# Nanobody edits against a YdhG-like domain

Target, a YdhG-like domain-containing protein from Propionibacteriales: MAESEFANVDDYLATQPAEVREVLENVRQVLHDAVPGAGETISYNMPTLTLDDKPLLYFSGWKQHISLYPIPPVDEDLAAAITPYIAGKGTLKFPLQEPIPYDLVARIAGAFVAGRGK

Starting nanobody (VHH): QVQLQESGGGLVQPGGSLRLSCAASGRTSITLYMGWFRQAPGKGREFVASIMLLGGYTDYTDSVKGRFTISRDNAKNTMYLQMNNLKPEDTATYYCARILLYDPPRGRYNVDHWGQGTQVTVSS

The target site includes a loop from Pro70 to Asp75, helical Ala79, and a loop carrying Ile86 and Lys89. Tyr44, Met46, Tyr58 and Tyr69 add a largely aromatic surface. All three of the binder's CDRs make contact.

Structures and outcomes here are computed, so statements about binding are predictions with no affinity measurements behind them. Numbering is sequential along each chain, not by an antibody scheme. Each trial edits the working design, the best binder so far, and is compared with it.

## Trial 1: p.Ile30Val

Binder Ile30, in CDR1, rests against target Asp75. With valine, the design scores about level, and the edit is not kept. Val30 touches target Val74, Asp75 and Glu76, while binder Arg106 picks up target Tyr44. A slightly smaller branched side chain apparently serves equally well.

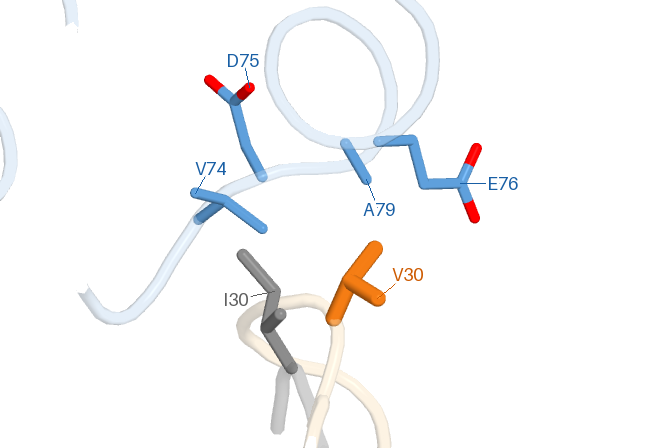
Close-up of p.Ile30Val with target Val74, Asp75 and Glu76; the old side chain is gray, the new one orange and the target's residues blue. Here and below, any dashes link polar atoms that lie close in one sampled model; only those that persist from model to model count as bonds in the text.

## Trial 2: p.Ile30Arg

Arginine replaces the same isoleucine beside target Asp75. The predicted effect is negative, so Ile30 stays. The variant cannot be placed reliably, leaving the cause uncertain, but a nearby acid evidently does not guarantee a benefit from positive charge.

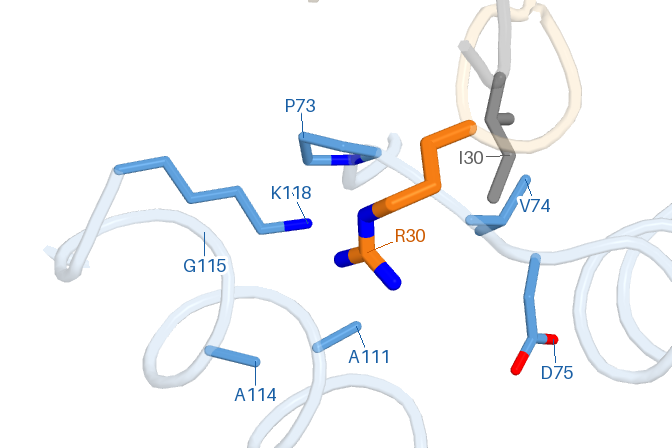
p.Ile30Arg with target Pro73, Val74, Asp75 and Lys118.

## Trial 3: p.Leu54Ile

In CDR2, Leu54 contacts target Ala79. Its isomer is predicted to strengthen binding, and Ile54 enters the working design. It retains Ala79 and also reaches target Ile86. Branching closer to the backbone probably fits this nonpolar patch more snugly.

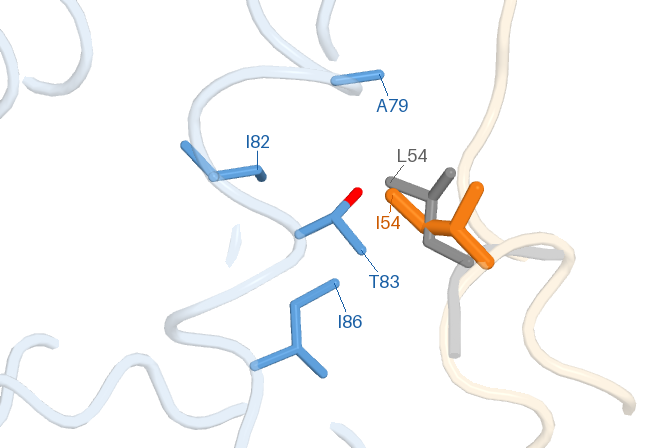
p.Leu54Ile with target Ala79, Ile82, Thr83 and Ile86.

## Trial 4: p.Ile30Leu

Ile30 now lies against target Asp75 and Glu76. Leucine makes little predicted difference and is not adopted. Leu30 meets target Val74 and Asp75, and binder Ile54 adds target Thr83. Exact aliphatic shape seems unimportant at position 30.

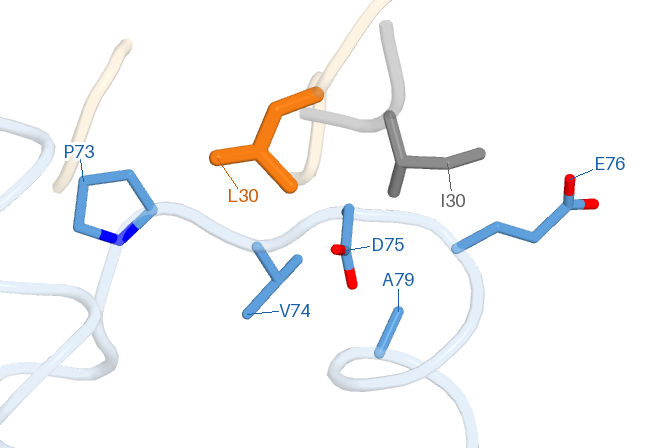
p.Ile30Leu with target Val74, Asp75 and Glu76.

## Trial 5: p.Ile54Val/p.Pro104Leu

Ile54 spans target Ala79 and Ile86, while Pro104, in CDR3, sits against target Tyr69, Pro70 and Gly90. The calculation rates the pair about even with the working design, which stands. Val54 only grazes target Ala79, Thr83 and Ile86, and Leu104 keeps just Tyr69. The thinner contacts do not explain the tie, and the two effects cannot be separated.

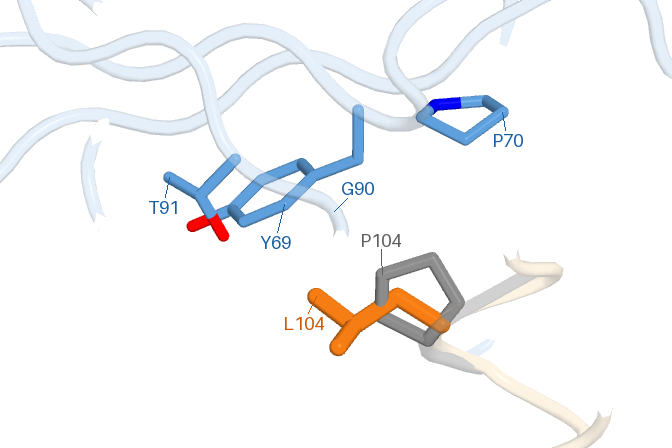
p.Pro104Leu with target Tyr69, Pro70, Gly90 and Thr91.

## Trial 6: p.Ile30Asn

A polar amide replaces the isoleucine that contacts target Asp75 and Glu76. This is predicted to destabilize the complex severely and is dropped. The binder shifts, Asn30 merely brushes target Pro73, Val74 and Asp75, and binder Leu32 loses Val74. Together, the variants suggest that position 30 needs nonpolar packing despite its acidic neighbors.

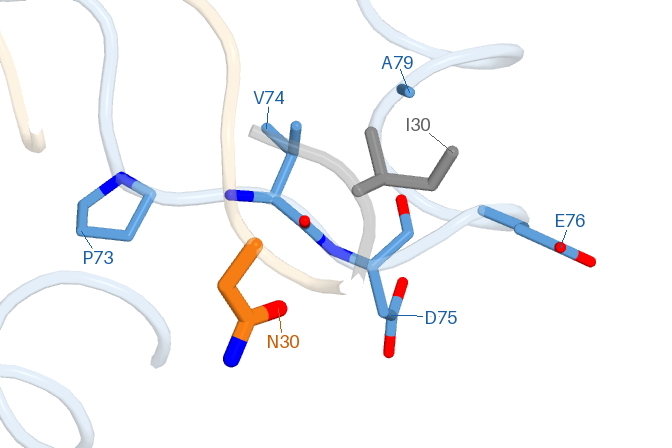
p.Ile30Asn with target Pro73, Val74 and Asp75.

## Trial 7: p.Asp59Gly

Asp59, in CDR2, lies against target Lys89 and forms a salt bridge with it. The glycine variant scores far below the working design, so the aspartate remains. Gly59 hardly reaches Lys89, and binder Pro104 loses target Tyr69, Pro70 and Gly90, although other CDR3 residues find new contacts. The charge pair probably anchors the interface; glycine's flexibility may add to the cost.

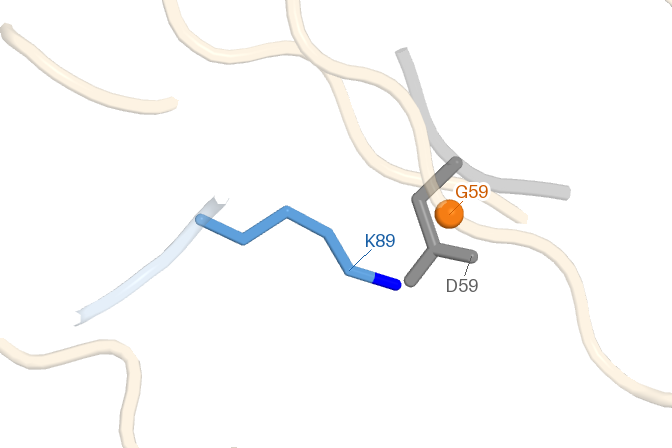
p.Asp59Gly with target Lys89.

## Trial 8: p.Pro105Glu

Pro105, in CDR3, nestles against target Tyr44, Met46 and Tyr58. Glutamate is strongly disfavored by the calculation and is discarded. No dependable pose emerges. A plausible reason is the cost of stripping water from a carboxylate to press it against aromatic rings and methionine.

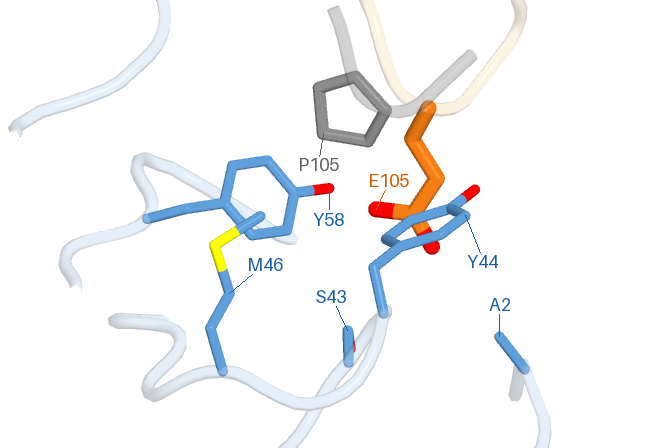
p.Pro105Glu, laid onto the earlier design's pose, with target Tyr44, Met46 and Tyr58.

## Trial 9: p.Gly107Glu

Gly107, further along CDR3, has no persistent contact with the target. The predicted effect of glutamate is positive, and the edit is carried forward. Glu107 has no lasting partner on the target either, so contacts do not explain the gain. Replacing glycine may restrain the loop, or the added charge may act indirectly.

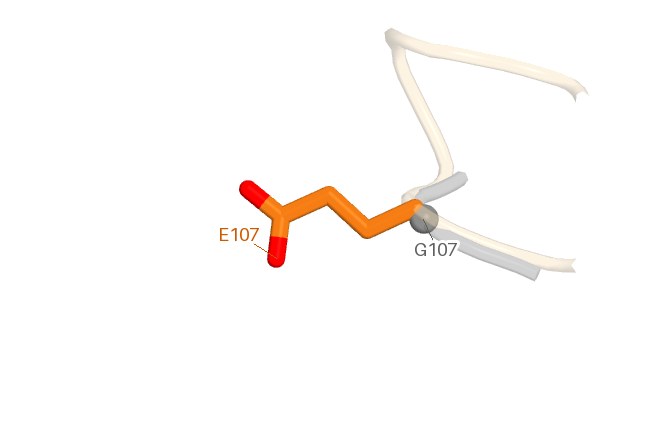
p.Gly107Glu, with no target residue close enough to be drawn.

## Trial 10: p.Tyr102Trp

The CDR3 residue Tyr102 leans on target Lys89. Tryptophan is predicted to weaken binding sharply, and tyrosine is retained. Trp102 still contacts Lys89, but binder Ile30 loses target Glu76 and binder Pro105 loses target Met46. The larger ring may disturb how the loops sit, though these small contact changes hardly account for so large a drop.

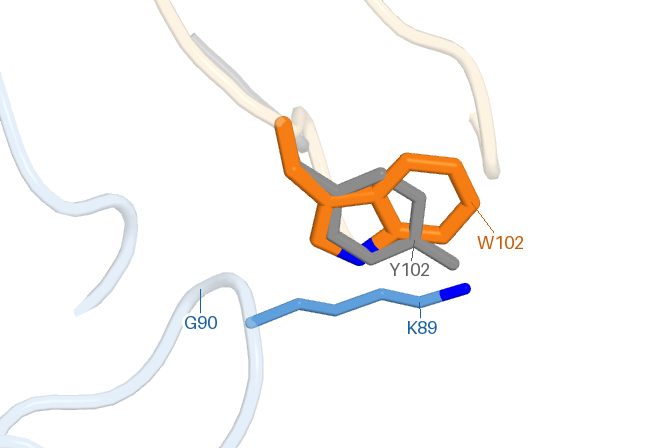
p.Tyr102Trp with target Lys89 and Gly90.

## Trial 11: p.Leu32Lys

Leu32, in CDR1, touches target Ile71 and Val74. Predicted binding is essentially unchanged with lysine, and Leu32 stays. Lys32 only skims target Ala79. Binder Tyr33 loses its packing against target Lys89 and binder Met52 loses target Ile86, while binder Tyr57 gains target Ala87. The tie suggests that the leucine's contacts are dispensable or compensated.

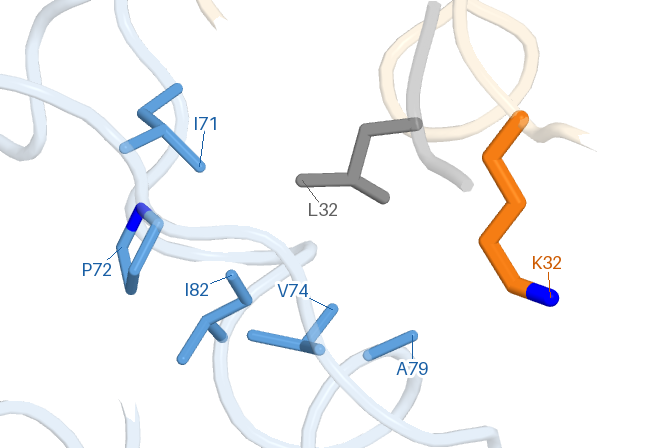
p.Leu32Lys with target Ile71, Val74 and Ala79.

## Trial 12: p.Pro104Arg

Arginine takes the place of the proline lying against target Tyr69, Pro70 and Gly90. The variant scores below the working design and is set aside. Arg104 contacts Tyr69 and hydrogen-bonds to it and to target Thr91, but gives up Pro70 and Gly90, and binder Pro105 loses target Met46. Leu104 gave up the same two partners in a paired edit that tied, so the cost may come from arginine's charge or length.

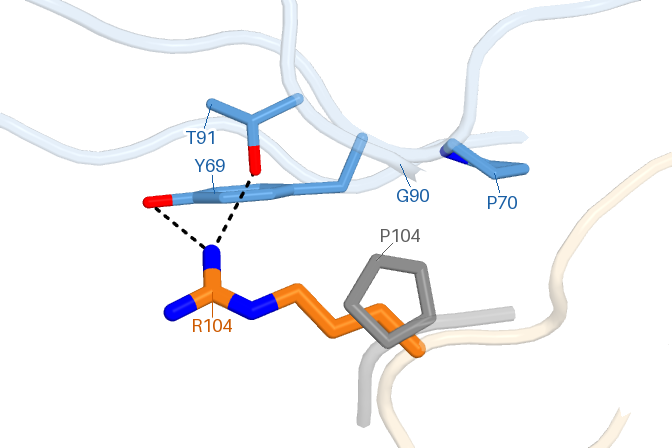
p.Pro104Arg with target Tyr69, Pro70, Gly90 and Thr91.

## Trial 13: p.Tyr33Phe/p.Pro105Ile

Tyr33, in CDR1, rests on target Lys89 and hydrogen-bonds to its backbone; Pro105 contacts target Tyr44, Met46 and Tyr58. Together the edits are predicted to stabilize the complex, and both join the working design.

Phe33 keeps the Lys89 packing without the hydrogen bond, and Ile105 keeps all of proline's partners. Binder Ile30 trades target Glu76 for Pro73 and Val74, while binder Leu32 loses Val74. Isoleucine may fill the aromatic patch better, or losing the hydroxyl may let CDR1 settle differently. Neither edit can be credited alone.

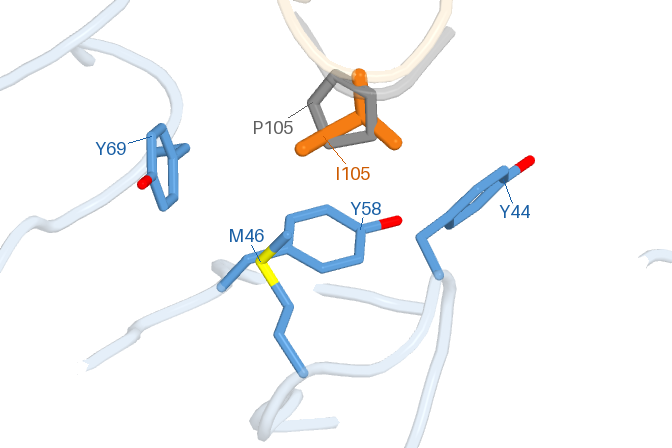
p.Pro105Ile with target Tyr44, Met46, Tyr58 and Tyr69.

## Trial 14: p.Tyr57Phe

Tyr57, in CDR2, covers target Gly88 and Lys89. Removing its hydroxyl has a roughly neutral predicted effect, and the working design keeps tyrosine. Phe57 contacts only Lys89, suggesting that the hydroxyl and the Gly88 contact contribute little.

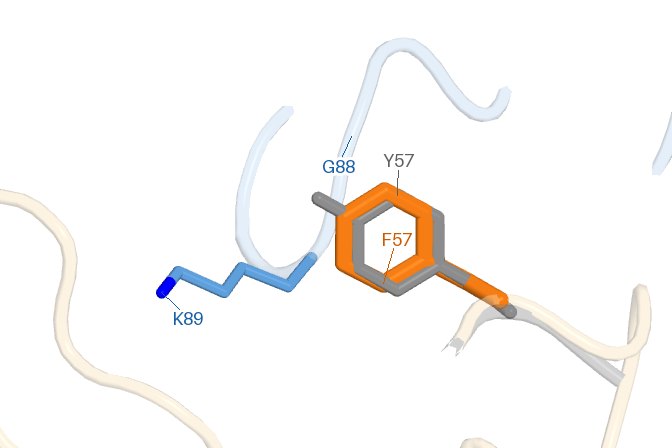
p.Tyr57Phe with target Gly88 and Lys89.

## Trial 15: p.Tyr102Phe/p.Ile105Lys

Tyr102 contacts target Lys89, and Ile105 sits against target Tyr44, Met46 and Tyr58. The calculation heavily disfavors the pair, and neither edit is kept.

The binder moves: Phe102 still touches Lys89, but Lys105 leaves the aromatic patch for a salt bridge with target Glu5. Binder Ile30 loses target Pro73 and Asp75, and binder Met52 exchanges target Ile86 for Gly88. Given the glutamate result, charge at position 105 is the likelier cause, although a cost from Phe102 cannot be excluded.

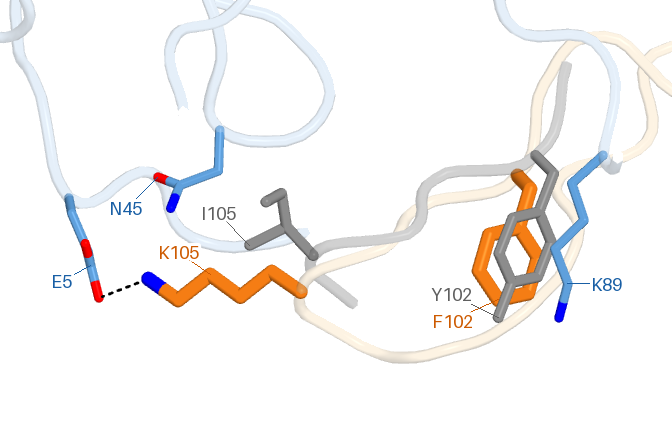
p.Tyr102Phe/p.Ile105Lys, with the old binder laid onto the new pose, beside target Glu5, Asn45 and Lys89.

## Final design

The best design overall comes from trial 13 and carries p.Tyr33Phe/p.Leu54Ile/p.Pro105Ile/p.Gly107Glu. It scores far above the starting nanobody, and its interface is modelled with confidence.

Final sequence: QVQLQESGGGLVQPGGSLRLSCAASGRTSITLFMGWFRQAPGKGREFVASIMLIGGYTDYTDSVKGRFTISRDNAKNTMYLQMNNLKPEDTATYYCARILLYDPIRERYNVDHWGQGTQVTVSS

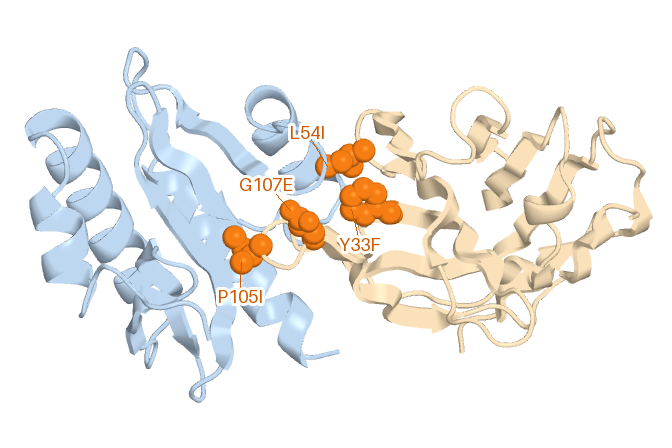
The whole final complex, with the target pale blue, the binder pale orange and side chains that differ from the start as orange spheres.

## What this target wants from a binder

The predictions favor surrounding target Lys89 with an acid at binder position 59 and aromatic rings at 33, 57 and 102. The hydroxyls at 33 and 57 appear optional, while tyrosine is preferred to tryptophan at 102.

Elsewhere they favor nonpolar packing: an aliphatic residue at binder position 30 against target Pro73, Val74 and Asp75; isoleucine at 54 against target Ala79, Ile82 and Ile86; and isoleucine or proline at 105 against target Tyr44, Met46 and Tyr58. Proline suits position 104, and glutamate is favored over glycine at 107 without steady target contact.

The predictions argue against arginine or asparagine at 30, glycine at 59, arginine at 104 and charge at 105. Hydrogen bonds or salt bridges gained at the expense of nonpolar packing bring no predicted benefit in these trials.